Engineer: The target is a DUF1902 domain-containing protein from the Pseudomonas aeruginosa group: MATFTVIEVDYDVGVCKVCIDLPNGGQDIIPIDPYSICASDDATEAQIRDAIAQLVEARLYQLFPPPAPRPQALLDMIGKSYSSGA

The starting nanobody, numbered sequentially along the chain, is: EVQLQASGGGLVQAGGSLRLSCAASGSIDFIPMMAWYRQSPGKERELVAKSRSKRTEYADSVKGRFTISNDAAKNTVDLQMNSLKPEDTAVYYCNAKVLVRSGIDFERYDVWGQGTQVTVSS

This is the structural model for those sequences.
């Protein structure tokens, strides 16, 4: 759960900037299309926050992907023989 | 460096159609807006159509005849021009507002293409 802050909204140009406090102690800024996070003038702060949070989490996954799985079970199969089809 | 390449102009008879295309290239992180302007000899450059996200804006003189569309995956904006009139004769310029990453933030640039001639004969 990263903290994020809306630092700029410019409807005339069509950009919203959000600053993300990264897990490593750094920061990243993402540009967002305001119309992708609010569908109407009636959008609530909570709806917008949740839409931004989805974009923030996607960015964090991009920057800090989980490590590839390395199950011990596959290592335990080294040297064992198996039949396909059953 | 961000560049805009416009194409699709030419000569067409009144009542005809043309499709203009503009492609943005270079180090671009975000393009919030793309637009088409036109300029006739002796006149100031005027907005024809603007695409901002999925919202569009048109000059009154072209409403119902021209359609702007963009393809964010290709960084292109097209202008479909139907029911062309001699008054539409002009050099057409594409324009984009672009953001380019600089450190943790972005710098804004206003970029213009070279222009493409559209001539509508009566």
């Amino acid at each position: 759960m990263a903290t994020f802050t809306v630092i700029e909204v410019d409807y005339d140009v069509g950009v919203c900037k959000v600053c993300i406090d990264l897990p490593n102690g750094g920061q990243d800024i993402i540009p967002i299309d305001p119309y992708s996070i609010c569908a109407s003038d009636d959008a609530t702060e909570a709806q917008i926050r949740d839409a931004i949070a989805q974009l923030v989490e996607a960015r964090l996954y991009q920057l800090f992907p989980p490590p590839a799985p390395r199950p011990q079970a596959l290592l335990d199969m080294i040297g064992k023989s198996y039949s396909s089809g059953a | 460096e961000v560049q805009l390449q416009a194409s699709g102009g030419g000569l067409v008879q009144a009542g005809g159609s043309l499709r203009l295309s503009c492609a943005a290239s270079g180090s671009i992180d975000f393009i919030p807006m793309m637009a088409w302007y036109r300029q006739s000899p002796g006149k100031e450059r005027e907005l024809v159509a603007k695409s901002r996200s999925k919202r569009t804006e048109y000059a009154d003189s072209v409403k119902g005849r021209f359609t702007i569309s963009n393809d964010a995956a290709k960084n292109t904006v097209d202008l479909q021009m139907n029911s062309l009139k001699p008054e539409d004769t002009a050099v057409y310029y594409c324009n984009a507002k672009v953001l380019v990453r600089s450190g943790i933030d972005f710098e804004r640039y206003d970029v213009w293409g070279q222009g493409t001639q559209v001539t509508v004969s009566s």

Analyst: All the structures and outcomes here are computational predictions, untested by experiment.

Engineer: The first step is F30W+R101D, in CDR1 and CDR3. How does it fare?

Analyst: It ranks far worse than the parent, with no reliable binding pose. F30 lay against target V15, P31 and D33, while R101 formed a salt bridge with target D28 and a hydrogen bond to the I29 backbone. Aspartate would face D28 with a like charge, but this pair alone cannot show which mutation is responsible.

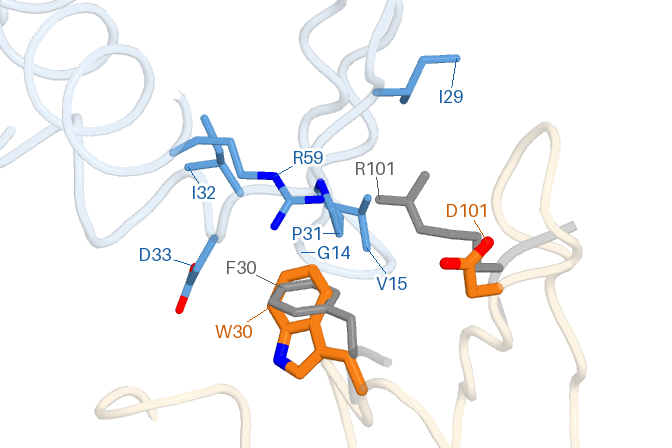
F30W+R101D near target V15, I29, P31, D33 and R59, with old side chains gray, new ones orange and target residues blue. In every panel, a dashed line is a polar contact in that particular model; a bond that most other predictions lack is treated as absent in the text.

Engineer: And F30W by itself?

Analyst: It is predicted to be tolerated, with no advantage. Tryptophan keeps phenylalanine's contacts and adds target I32, while nearby contacts shuffle. That points to R101D as the likely problem in the pair. The parent stays.

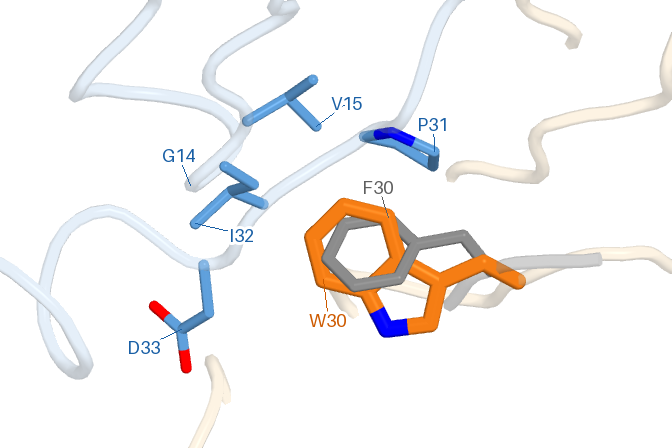
F30W with target V15, P31, I32 and D33.

Engineer: What about R55W in CDR2?

Analyst: That is expected to be a weaker binder. R55 rested against Y35, on a target helix, and with tryptophan the complex cannot be placed confidently. The broad double ring may fit poorly there.

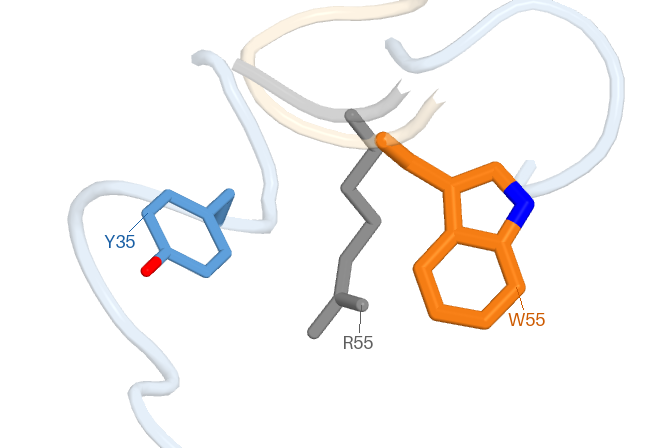
R55W beside target Y35.

Engineer: What does D105V do in CDR3?

Analyst: It is predicted to impair binding severely. D105 paired with target K17 and leaned on I29, both on strands. Valine could suit I29 but cannot form the salt bridge, which may be why no dependable pose emerges.

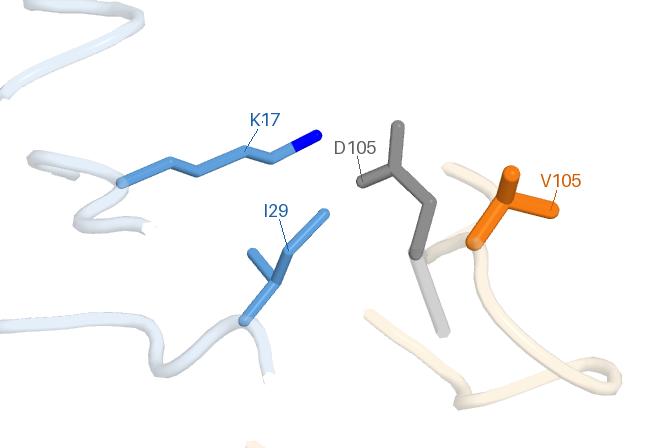
D105V with target K17 and I29.

Engineer: How about P32F in CDR1?

Analyst: The variant ranks worse. Proline sat against target V13 and G14, where a loop meets a strand. The model finds no convincing pose with phenylalanine, suggesting too little room for its ring.

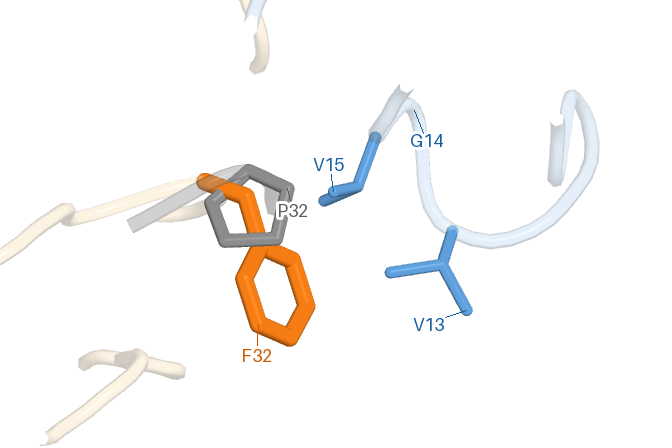
P32F near target V13, G14 and V15.

Engineer: And R55K?

Analyst: It ranks level with the parent and is not kept. Lysine, also long and positive, lies against target Y35 as arginine did, and binder R52 gains a hydrogen bond to that tyrosine.

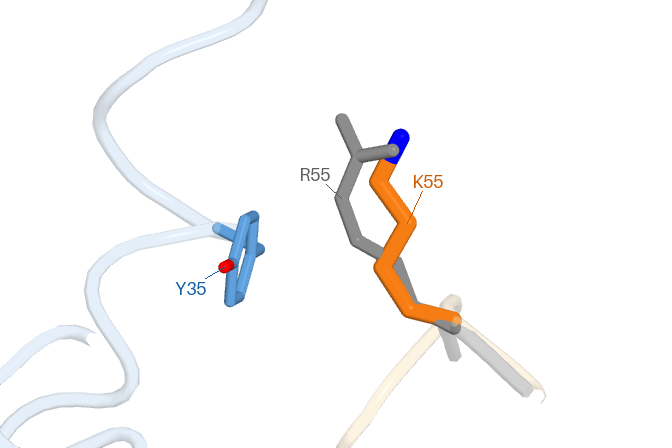
R55K beside target Y35.

Engineer: What comes of R52I+R108Y, in CDR2 and CDR3?

Analyst: The pair is computed to be neutral, so the parent stands. R52 hydrogen-bonded to the backbone of target Y11 and D12; isoleucine leaves that loop and touches Y35. Y108 trades arginine's salt bridges with target E8 and D10 for a hydrogen bond to E8 and packing against V13, V15 and K17. Gains and losses may cancel.

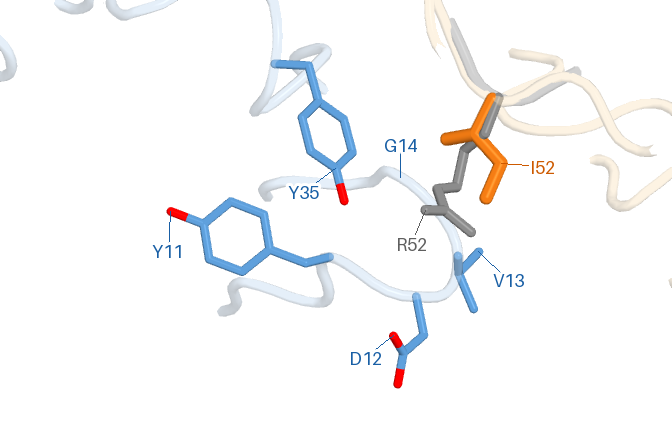
R52I with target Y11, D12, V13, G14 and Y35.

Engineer: What happens with D105Y?

Analyst: It is predicted to be highly damaging, leaving no trustworthy pose. Tyrosine differs greatly from valine in shape, yet both remove the charge facing target K17, so the lost salt bridge is the likeliest shared cause.

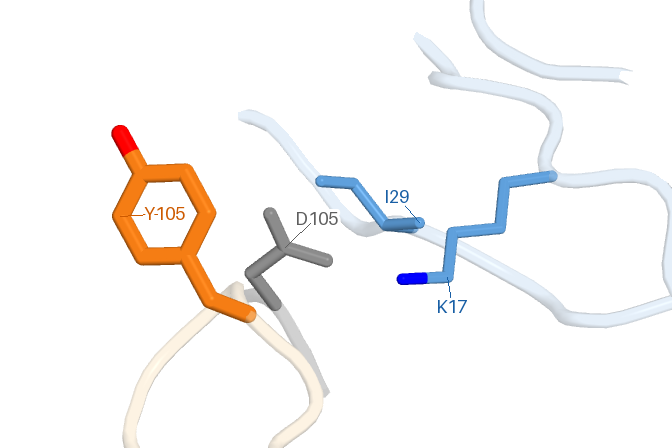
D105Y with target K17 and I29.

Engineer: And P32G?

Analyst: This is expected to be a stronger binder and becomes the parent. Glycine only grazes target V13 and G14, where proline packed. However, binder M33 gains a backbone-to-backbone hydrogen bond with V13, and F30 reaches target I32. Removing the rigid ring probably lets CDR1 settle closer.

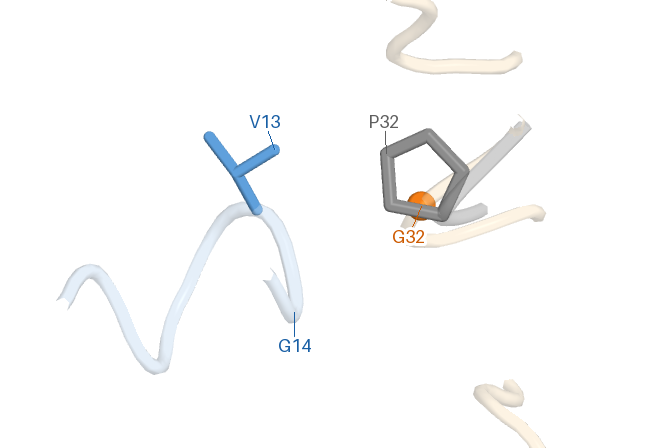
P32G beside target V13 and G14.

Engineer: On that parent, what about G32D+K54E, in CDR1 and CDR2?

Analyst: It ranks much worse and yields no credible pose. G32 lightly touched target V13 and G14, and K54 only brushed Y35. Aspartate may crowd the first spot, and both mutations add negative charge near an acid-rich surface, but their effects cannot be separated.

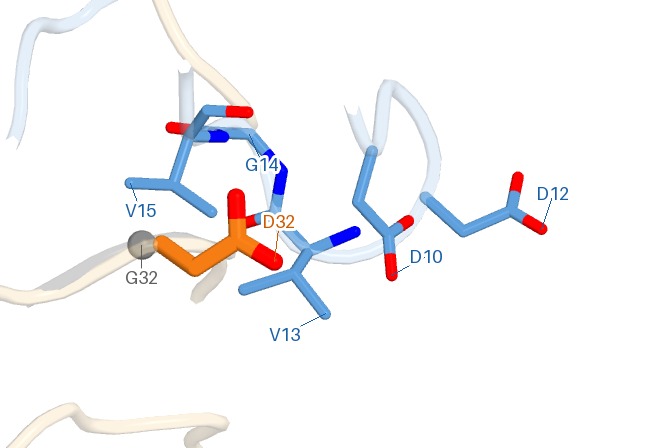
G32D, laid onto the parent's pose, near target D10, D12, V13 and G14.

Engineer: How does F30Y do?

Analyst: It is predicted to improve binding and is carried forward. The ring still lies against target V15, P31 and I32, and position 30 now hydrogen-bonds to the backbone of target G14 and I32. Tyrosine's hydroxyl plausibly supplies polar anchoring that phenylalanine lacks.

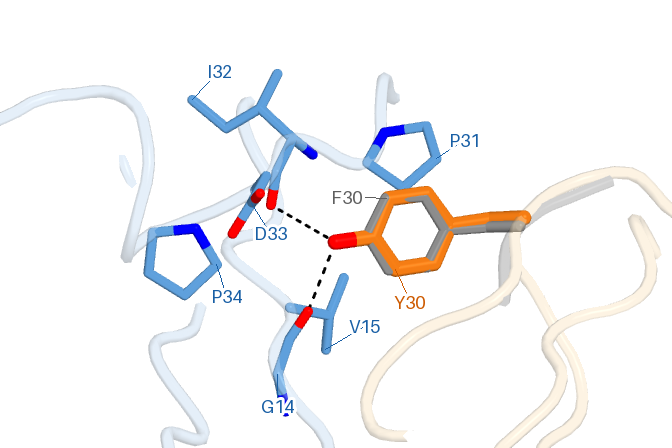
F30Y with target G14, V15, P31 and I32.

Engineer: And D105F+R108S, both in CDR3?

Analyst: Together they are computed to be unfavorable. F105 still touches target I29 but loses the K17 salt bridge, while S108 gives up those with E8 and D10 and finds no lasting partner. Binder I104 also slips off I29. The lost charge pairs probably explain the decline, though each mutation's share is unknown.

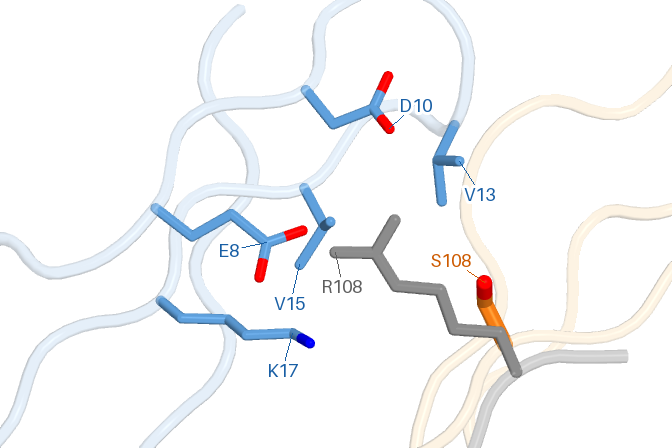
R108S near target E8, D10 and K17.

Engineer: What about Y30F+S53R, in CDR1 and CDR2?

Analyst: That combination ranks below the parent. Phenylalanine keeps the packing but drops the hydrogen bonds to the target's G14 and I32 backbone. R53 replaces serine's hydrogen bond to target D33 with a salt bridge, while binder M33 and R52 lose touch with Y35. Undoing F30Y probably costs something, and arginine's own effect is unclear.

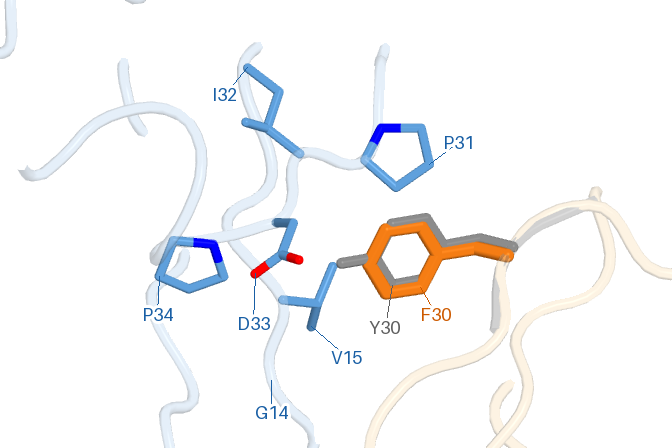
Y30F with target G14, V15, P31, I32 and D33.

Engineer: How does R55Y+F106Y, in CDR2 and CDR3, compare?

Analyst: It is predicted to be advantageous, giving a new parent. Y55 rests against target Y35, as arginine did, so a single ring seems to fit there. Y106 preserves phenylalanine's packing against target I29 and P31 and adds a hydrogen bond to the I29 backbone. Binder I104 also gains a backbone-to-backbone bond with I29. Firmer attachment to that strand may help, but neither mutation can be credited alone.

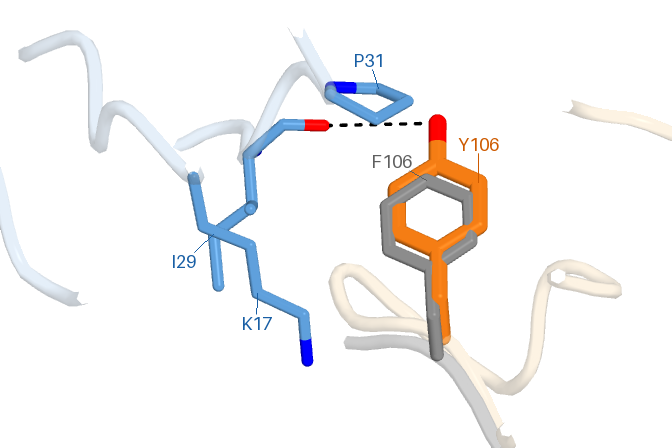
F106Y with target K17, I29 and P31.

Engineer: And K54H?

Analyst: Predicted binding is essentially unchanged, so lysine stays. In this parent, K54 hydrogen-bonds to the backbone of target C38, and histidine bonds to that of Y35 instead, apparently an even exchange.

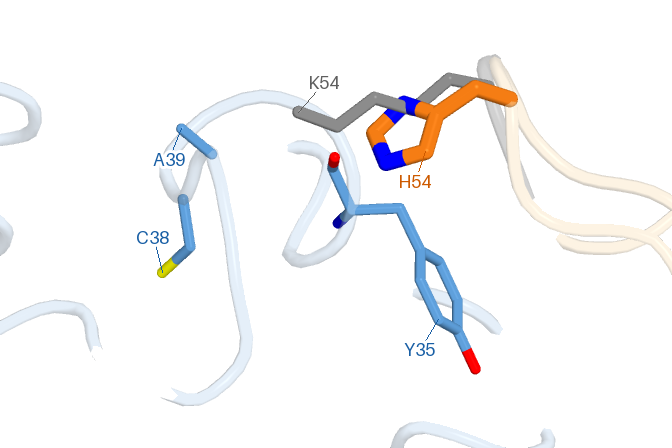
K54H near target Y35, C38 and A39.

Engineer: What does M33R+E57D do, in CDR1 and CDR2?

Analyst: It is predicted to impair binding. R33 retains the backbone bond to target V13 but loses methionine's packing against Y35, and binder K54 lets go of target C38. Neither acid at position 57 contacts the target consistently, so suspicion falls on M33R.

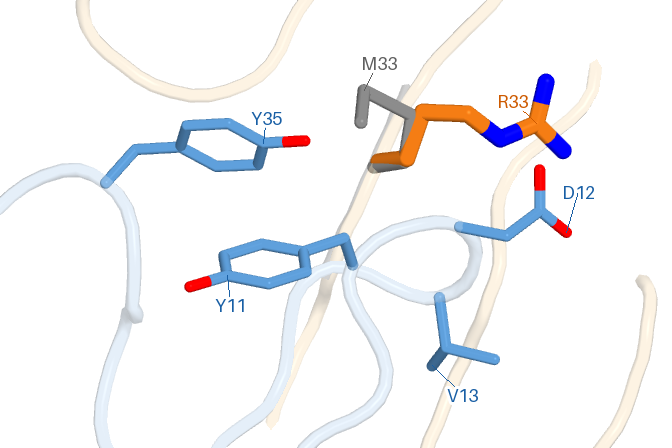
M33R with target Y11, D12, V13 and Y35.

Engineer: How about Y109L in CDR3?

Analyst: It ranks about the same and is not adopted. Neither tyrosine nor leucine has a stable target contact here, so the interface probably has little to gain or lose.

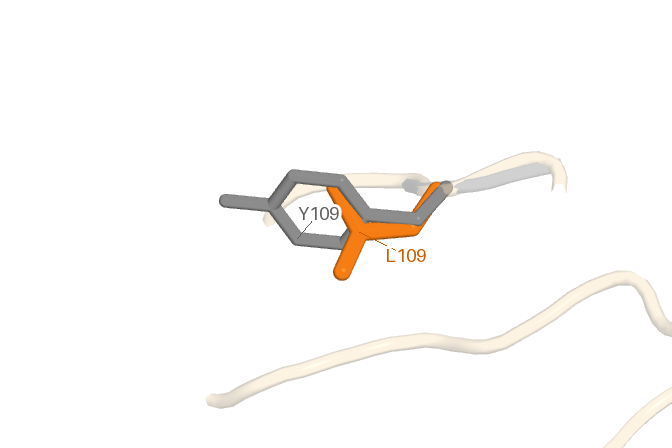
Y109L, with no target residue close enough to draw.

Engineer: And E57D alone?

Analyst: It is computed to make no real difference, and the parent remains. The shorter acid, like glutamate, has no regular partner on the target. This supports M33R as the source of the earlier pair's decline.

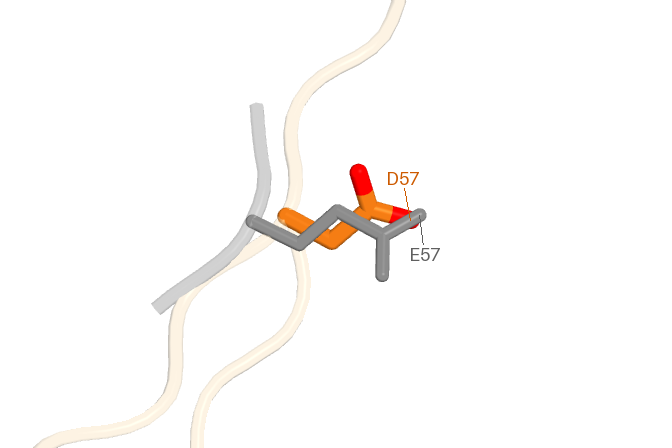
E57D, with no target residue near enough to show.

Engineer: Which design is best overall?

Analyst: The one carrying F30Y+P32G+R55Y+F106Y. It ranks far better than the start, although its predicted interface is only moderately confident. Its sequence is: EVQLQASGGGLVQAGGSLRLSCAASGSIDYIGMMAWYRQSPGKERELVAKSRSKYTEYADSVKGRFTISNDAAKNTVDLQMNSLKPEDTAVYYCNAKVLVRSGIDYERYDVWGQGTQVTVSS

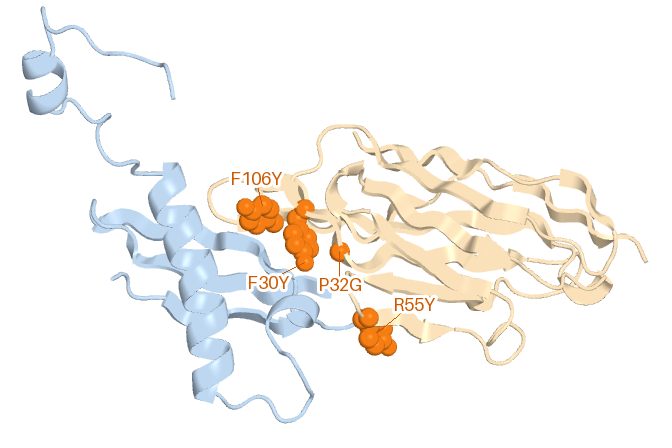
The final complex, with the target pale blue, the binder pale orange and side chains that differ from the start as orange spheres.

Engineer: So what does this target want from a binder?

Analyst: The predictions favor aromatic side chains that both pack against its strands and hydrogen-bond to their backbone. Binder Y30 does this around target G14, V15, P31 and I32, and Y106 at I29 and P31, though only the tyrosine at 30 has support from a single mutation. Glycine is preferred at binder position 32, apparently letting M33 bond to the backbone of target V13.

They also favor keeping CDR3's charge pairs, especially binder D105 with target K17 and R101 with D28. Binder R108 pairs with target E8 and D10, though tyrosine is tolerated there alongside R52I. In CDR2, R52 and S53 engage target D33, and K54 reaches the C38 backbone. Target Y35 is covered by binder M33, R52 and position 55, where arginine, lysine or tyrosine can sit.

The changes to avoid, by these predictions, are an uncharged residue at binder position 105, bulk at 32, tryptophan at 55, and probably an acid at 101 or arginine at 33.